A minibinder for bacterial chorismate mutase, variant by variant

We start with a 94-residue minibinder that lays its first helix across a mostly helical surface of its target, a bacterial chorismate mutase.

Here is the target: MTPCASLDEVRHHIDRIDRQLVALIAERGGYVAQAAGFKRSADEVAASQRVAQVLDKVRALAQQQGASPEVVTAVWQAMIEAFIREEHAQWQAQAK

And here is the starting design: SARAEAIKYLKLIDVYGNIFFVAGSPGKKEAYKRKFIDALREYAVVVGYPPEKAEELVRRIENMSFEEFKEALKNLRIEGDKLYILGYEIEFPQ

Computed backbone of the complex, before any changes:
């Protein structure tokens, strides 16, 4: 990471990173949707246990990458909740 | 059918439990713990679980702290139309 010379330069890099993050979130969402399909036909054990495992993994990744585990955990909590809400809303639309 | 209705309530139990688990605010945790309990009551009625045992389970959950309930959710199991939680096994009568 190179020190920036201006606030404008900082914001340019953040904007670039945000584009990459949105692309990855879209890709993650696609795989989450595929997982929902498999769950309908298989026994699903302790979904909260799976969420706990994911949060542990990203916390460890944050440590390995030099990111704040607290920041990364908060982001993943919010993102996972958003995906759960989206899946539930879709399920409700199908049930009608 | 009663079995289809039970499966719908199990889906709600699963969804509300997971939202509770990841919720960042106490207000949201409280709201979704309440929603979880409501879905659990409906499920118990649909499968014909003894009302006294259902109320016992509900009161155990109501008396849990958020952290205790979070731990309970880690061990929750849903198998078909059956629910396993806190040592309770809830299913249609044989």
């Amino acid at each position: 990471m190179t020190p920036c010379a201006s606030l404008d330069e900082v914001r340019h890099h953040i904007d670039r990173i945000d584009r990459q993050l949105v692309a990855l979130i879209a890709e993650r969402g696609g795989y989450v949707a595929q997982a929902a399909g498999f769950k309908r036909s298989a026994d699903e054990v302790a979904a909260s246990q799976r969420v706990a495992q994911v949060l542990d993994k990203v916390r460890a990744l944050a440590q390995q990458q030099g990111a704040s585990p607290e920041v990364v955990t908060a982001v993943w909590q919010a993102m996972i909740e958003a995906f759960i809400r989206e899946e539930h809303a879709q399920w409700q639309a199908q049930a009608k | 059918s009663a079995r289809a209705e039970a499966i719908k309530y199990l889906k709600l139990i699963d969804v509300y439990g997971n939202i509770f688990f990841v919720a960042g605010s106490p207000g949201k945790k409280e709201a979704y713990k309440r929603k979880f309990i409501d879905a659990l009551r409906e499920y118990a009625v649909v499968v014909g679980y003894p009302p006294e045992k259902a109320e016992e389970l509900v009161r155990r959950i109501e008396n849990m702290s958020f952290e205790e309930f979070k731990e309970a959710l880690k061990n929750l199991r849903i198998e078909g139309d059956k629910l396993y939680i806190l040592g309770y096994e809830i299913e249609f009568p044989q």

At one end of that helix, the binder's Lys8 and Lys11 rest against target Trp91. In the middle, its Val15 and Ile19 meet target His88, Ile84 and Glu81, and farther along its Phe21 lies on target Ser48, Val51 and Ala52. The binder's second helix brings Lys28 and Tyr32 up to target Glu81 and Arg85. Every structure and outcome here is computed; nothing is measured in an experiment. We compare each variant with the running best, which for now is this design.

We begin with N18G, in the first helix, where the binder's Asn18 hydrogen bonds to target Ser48. Predicted affinity improves greatly, and N18G becomes part of the running best. The glycine only brushes target Ala47, Ser48 and Ile84, but contacts appear around it. Binder Asp14 hydrogen bonds to the backbone of target Ala47, the backbone of binder Leu73 bonds to target Ser48, and binder Val22 reaches target Gln77, while binder Arg77 leaves target Val45. Removing the side chain probably lets the two surfaces settle closer together.

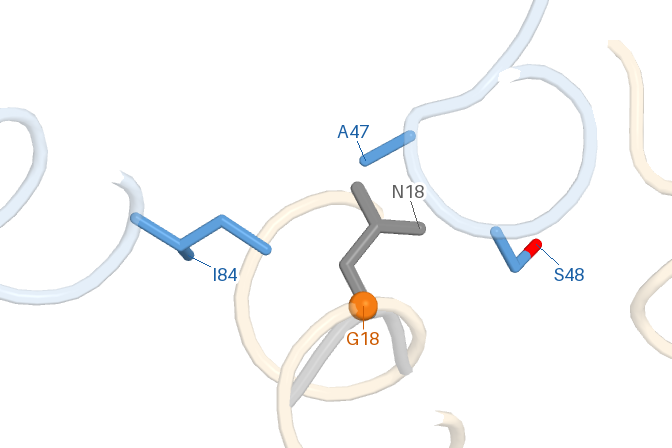
N18G, with the old side chain in gray, the new residue in orange, and target Ala47, Ser48 and Ile84 in blue. These views use one predicted model apiece and draw its polar contacts as dashes; the text goes by what most predictions agree on, which may be fewer bonds.

Next, D14F replaces the aspartate that bonds to the backbone of target Ala47. After this change, the binder is predicted to hold on far more loosely than the running best does. The modelled placement is uncertain, so we cannot read new contacts from it. A phenyl ring cannot make that hydrogen bond, and it may also be too bulky here.

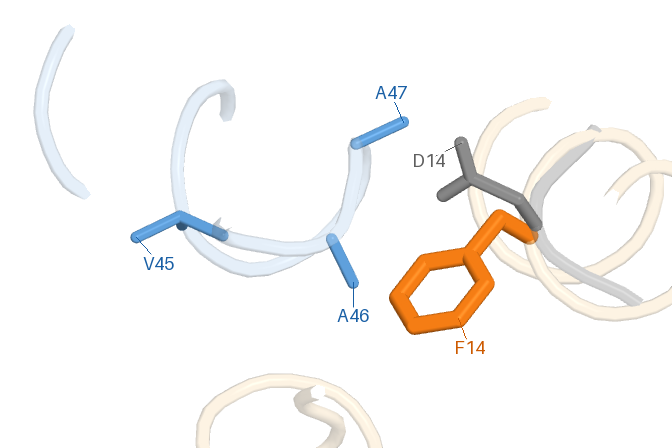
D14F laid onto the earlier design's pose, near target Val45, Ala46 and Ala47.

One position along, binder Val15 rests against target His88. Swap in V15F and the design is expected to bind much like the running best, so valine stays. The ring touches both Ile84 and His88 of the target, and binder Phe21 and Val22 pick up nonpolar contacts, but binder Lys11 loses its salt bridge to target Glu87. The gains and the loss may roughly cancel.

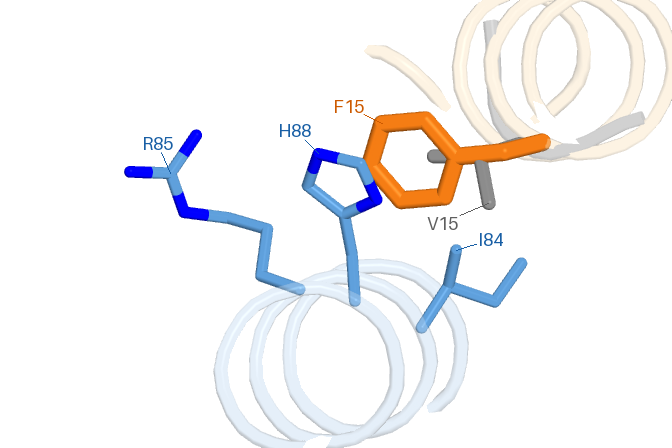
V15F beside target Ile84, Arg85 and His88.

I19N changes a first-helix isoleucine that lies against target Glu81 and Ile84. Computed binding after this change is weaker. The asparagine keeps the contact with Ile84 but loses Glu81, although binder Leu12 and Tyr16 now reach target His88. A smaller, polar side chain is probably a poorer cover for the nonpolar surface around target Ile84.

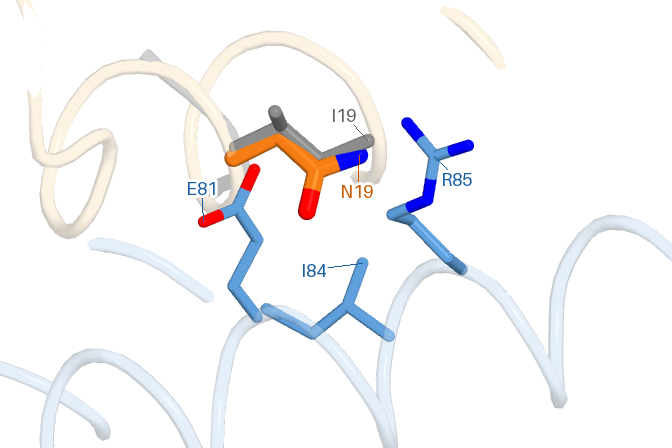
I19N beside target Glu81, Ile84 and Arg85.

Now take a pair, K28N+K74F. Binder Lys28 forms a salt bridge with target Glu81, close to the like charge of target Arg85, while binder Lys74, in the fourth helix, touches target Ala52. In this variant, the modelled hold on the target is much weaker. Asn28 hydrogen bonds to Glu81, and Phe74 contacts target Gln49 and Ala52, but binder Tyr32 loses its hydrogen bond to Arg85. Giving up the charge pair is a plausible cause, though we cannot separate the two changes.

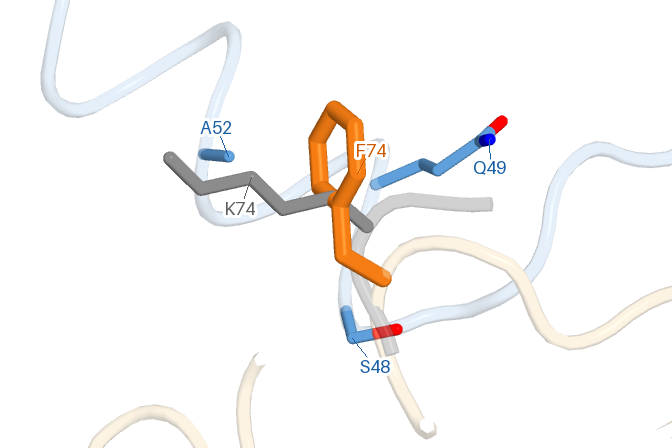
K74F beside target Ser48, Gln49 and Ala52.

Also in the fourth helix, binder Leu73 hydrogen bonds through its backbone to target Ser48. On this prediction, L73I would make binding weaker. The isoleucine makes only glancing contact with target Ala46 and Ser48. How could a side chain affect a backbone bond? Isoleucine branches right next to the main chain, and may shift it enough to spoil the geometry.

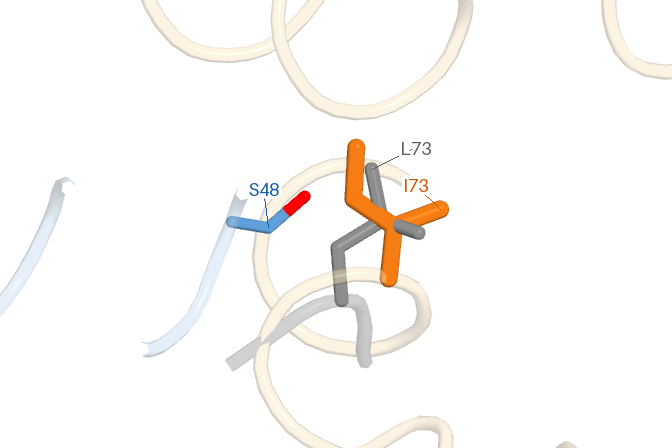
L73I beside target Ser48.

I19K returns to the isoleucine lying against target Glu81 and Ile84. Predicted affinity falls below that of the running best. The lysine touches target Ile84, Arg85 and His88 and even hydrogen bonds to the histidine, while binder Val22 loses target Gln77. Partly burying a positive charge near an arginine may cost more than those contacts return. Taken with I19N, this suggests that the position prefers a nonpolar side chain.

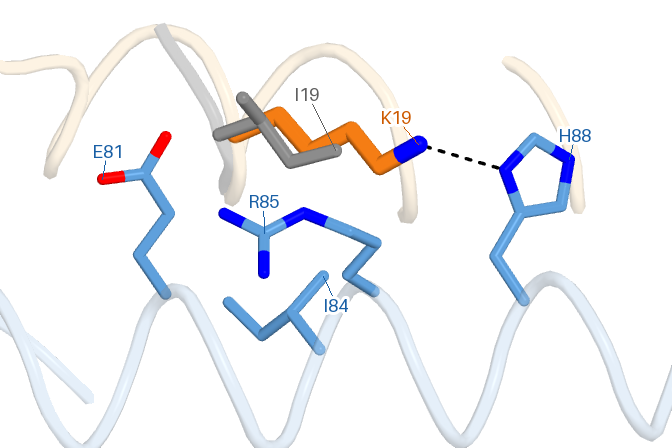
I19K among target Glu81, Ile84, Arg85 and His88.

With D14Y, we again replace the aspartate bonded to the backbone of target Ala47. Afterward, the binder is expected to grip the target far more loosely. The tyrosine lies against Ala47 and hydrogen bonds to target Lys39, but the original bond is gone. So are the links from binder Lys11 to target Glu87 and from binder Leu73 to target Ser48. Both aromatic replacements fare badly, perhaps because a large ring disturbs the close fit that aspartate allows.

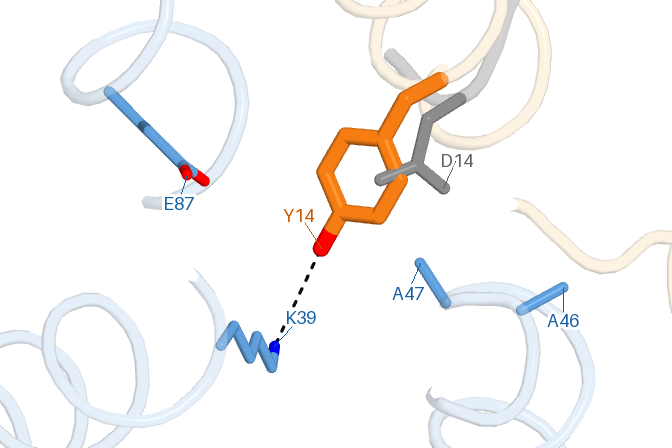
D14Y among target Lys39, Ala46, Ala47 and Glu87.

Binder Lys11 pairs with target Glu87 and also leans on target Trp91. Swap in K11L and we get a much weaker binder, as computed. No reliable arrangement of the complex emerges, so the reason is a guess from chemistry. Lysine offers a long hydrocarbon stem for the tryptophan and a charged tip for the glutamate, whereas leucine is shorter, branched and neutral.

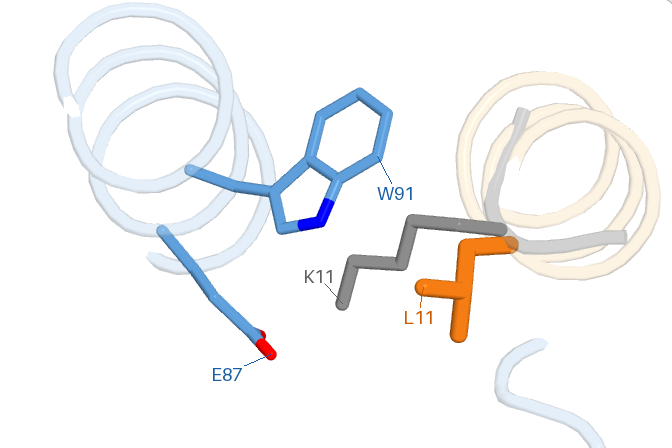
K11L laid onto the earlier design's pose, near target Glu87 and Trp91.

Y16L changes a first-helix tyrosine that just grazes target His88. Predicted binding after this change is much weaker. The binder cannot be placed with confidence, and that faint original contact does not explain so large a drop. The tyrosine might instead support the binder's own fold.

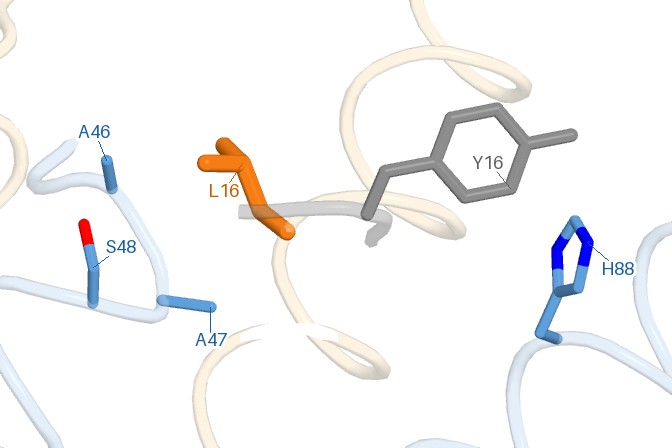
Y16L laid onto the earlier design's pose, with target Ala46, Ala47, Ser48 and His88.

V15Y revisits the valine resting on target His88. In this variant, the binder's predicted hold is essentially unchanged, and the running best keeps its valine. Like phenylalanine, tyrosine touches target Ile84 and His88, binder Val22 gains target Ile80, and binder Lys11 loses its salt bridge. There seems to be room for a ring here, and that salt bridge can apparently be spared when other contacts compensate.

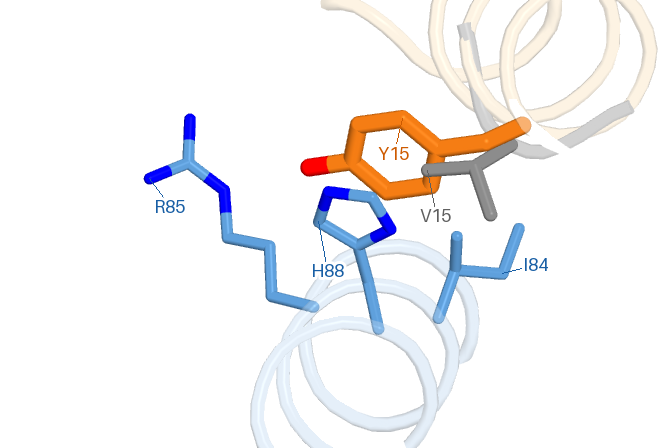
V15Y beside target Ile84, Arg85 and His88.

F21Q+I78F alters two regions of the binder. Phe21 covers target Ser48, Val51 and Ala52, and Ile78, in a strand, shares a backbone hydrogen bond with target Glu44. By this prediction, the pair would weaken binding. Gln21 bonds to the backbone of Ser48 and still touches Val51, but leaves Ala52. Phe78 rests on target Ala46, without the bond to Glu44. Either reduced nonpolar cover or the missing backbone bond could be responsible.

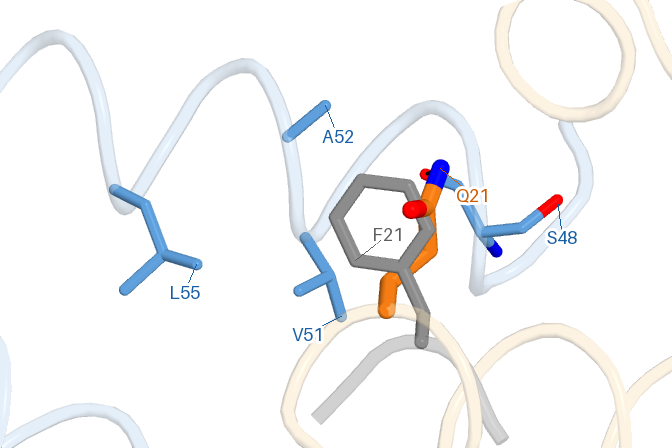
F21Q beside target Ser48, Val51, Ala52 and Leu55.

K11R+D14F changes both the lysine on target Glu87 and Trp91 and the aspartate bonded to target Ala47. Modelled affinity drops far below that of the running best. The placement is too uncertain for us to describe contacts. Since D14F alone already causes a large drop, we cannot tell whether arginine is acceptable at binder position 11.

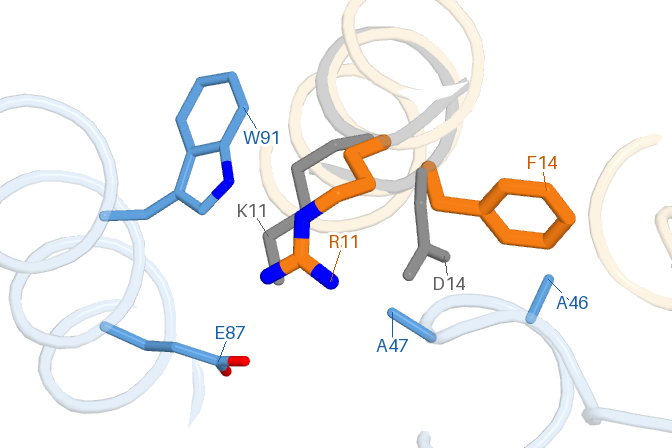
K11R+D14F laid onto the earlier design's pose, near target Ala46, Ala47, Glu87 and Trp91.

V15E+K28I replaces the valine on target His88 and the lysine paired with target Glu81. After these changes, the binder is computed to hold on much more loosely. Glu15 hydrogen bonds to His88, but Ile28 hardly reaches target Glu81 or Arg85. Binder Lys8 and Lys11 both leave target Trp91, and the salt bridge to target Glu87 goes too. Both variants that remove Lys28 fare badly, which suggests its charge matters, although each carries another change.

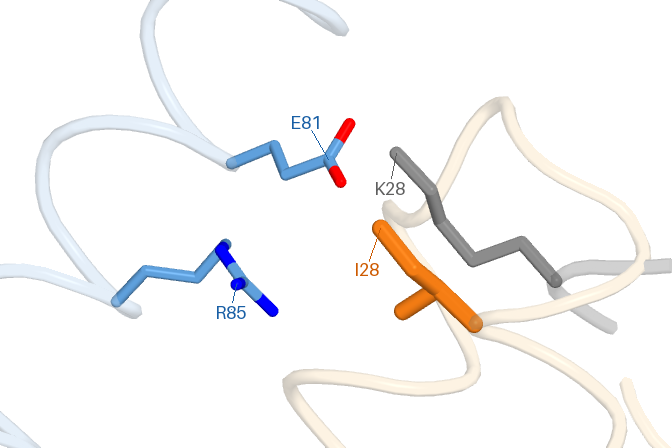
K28I beside target Glu81 and Arg85.

G24R takes us to the loop after the binder's first helix, where Gly24 has no consistent contact with the target. Swap in the arginine and the design ends up a stronger binder in the prediction, so G24R joins N18G in the running best. Arg24 lies against target Gln77. It probably extends the interface over surface that glycine cannot reach, with no salt bridge appearing.

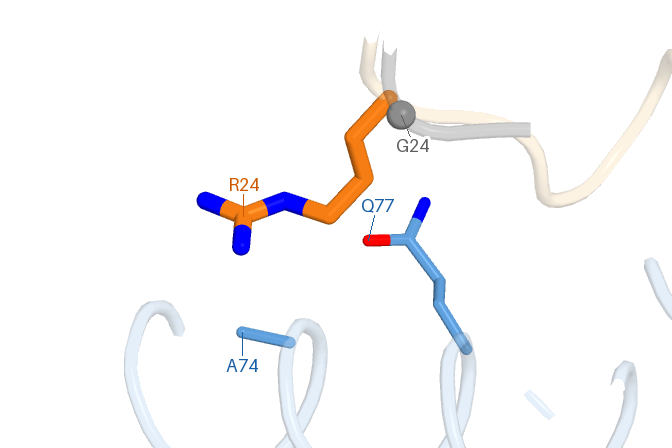
G24R beside target Ala74 and Gln77.

From that design comes K11I+G18L. Binder Lys11 engages target Glu87 and Trp91, and binder Gly18 skims target Ala47, Ser48 and Ile84. Expected binding after the pair is much weaker, and the complex has no trustworthy arrangement. Leucine may crowd the close approach that glycine permits. But replacing Lys11 with a nonpolar residue is already costly in K11L, so either change could account for this.

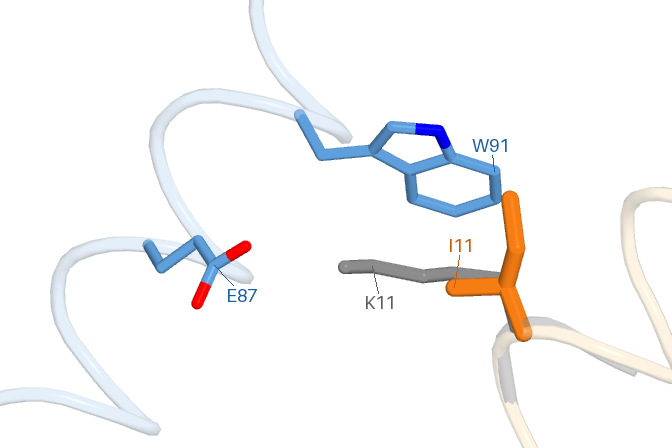
K11I laid onto the earlier design's pose, near target Glu87 and Trp91.

Near the end of the first helix, binder Val22 nestles against target Gln77, Ile80 and Glu81. In the V22P variant, the predicted hold on the target is far weaker. The proline makes no lasting contact, and the binder sits in a different pose. Proline lacks the backbone hydrogen that a helix uses for bonding, so it likely distorts this stretch as well as removing the valine's contacts.

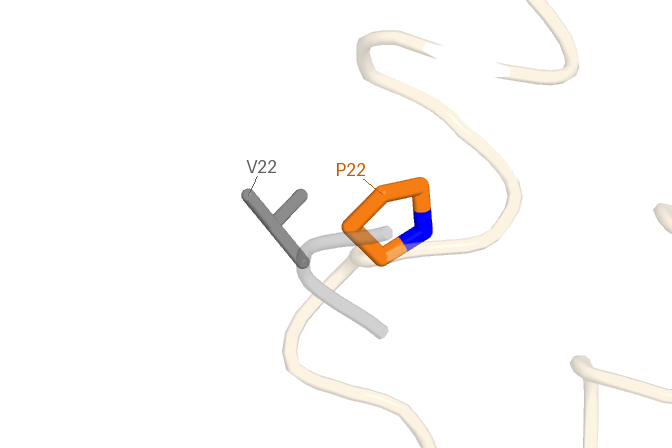
V22P, with the old binder laid onto the new pose and no target residue near enough to draw.

F21M+R24Q changes the phenylalanine on target Ser48, Val51 and Ala52 and the loop arginine on target Gln77. On this prediction, the pair would make binding stronger, and both changes enter the running best. Met21 keeps the ring's partners. Gln24 stays against Gln77 and adds a hydrogen bond to the backbone of target Ala74. Elsewhere, binder Asp14 settles against target Ala47, and binder Glu79 leaves target Asp43. The gain could come from the new bond, from methionine's flexible fit, or from both.

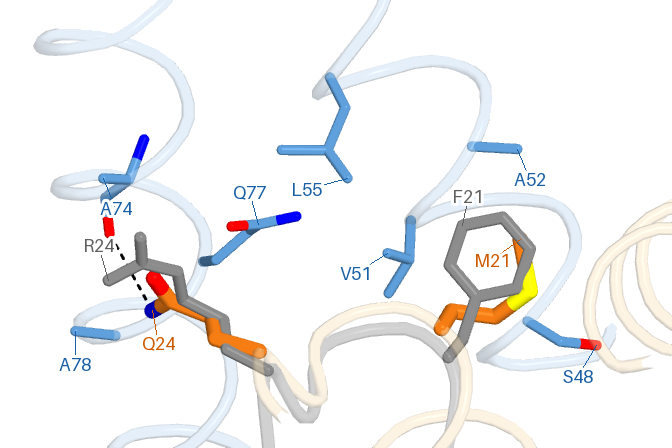
F21M+R24Q with target Ser48, Val51, Ala52, Leu55, Ala74, Gln77 and Ala78.

N75Y changes a fourth-helix asparagine that lightly touches target Gln49. Predicted affinity stays about level with the running best, and the change is not kept. The tyrosine's contact with Gln49 is just as light, which suggests that this position lies at the rim, where extra bulk adds little.

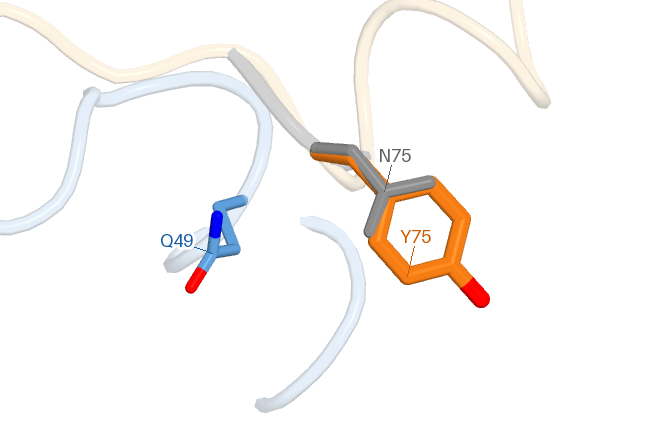
N75Y beside target Gln49.

The best design overall therefore carries N18G+F21M+G24Q relative to the start. It is predicted to bind far more strongly than the starting design, and its interface is modelled with confidence.

Here is its sequence: SARAEAIKYLKLIDVYGGIFMVAQSPGKKEAYKRKFIDALREYAVVVGYPPEKAEELVRRIENMSFEEFKEALKNLRIEGDKLYILGYEIEFPQ

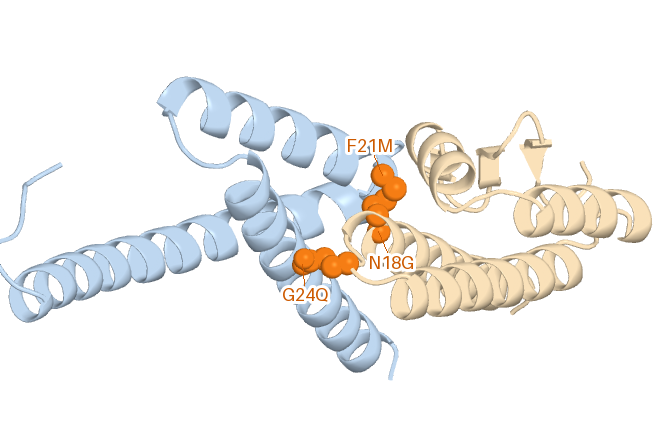
The whole final complex, with the target in pale blue, the binder in pale orange, and the side chains that differ from the start as orange spheres.

So what does this target want from a binder? The predictions favor a helix that can lie close to target Ala47 and Ser48, with glycine at binder position 18 and hydrogen bonds from binder Asp14 and the backbone of binder Leu73. They favor nonpolar side chains along that helix: Ile19 against target Ile84, Met21 over target Val51 and Ala52, and Val22 against target Gln77 and Ile80. Around these, they favor keeping binder Lys11 at target Glu87 and Trp91 and, less certainly, binder Lys28 at target Glu81. At binder position 24, they favor a long polar side chain that reaches target Gln77.

Binder positions 15 and 75 accept an aromatic ring without predicted benefit. The changes to avoid, on these predictions, are rings at binder position 14, polar or charged residues at 19, proline at 22, leucine at 11, isoleucine at 73, and probably added bulk at 18. They also favor leaving the binder's Tyr16 in place, however little of the target it touches.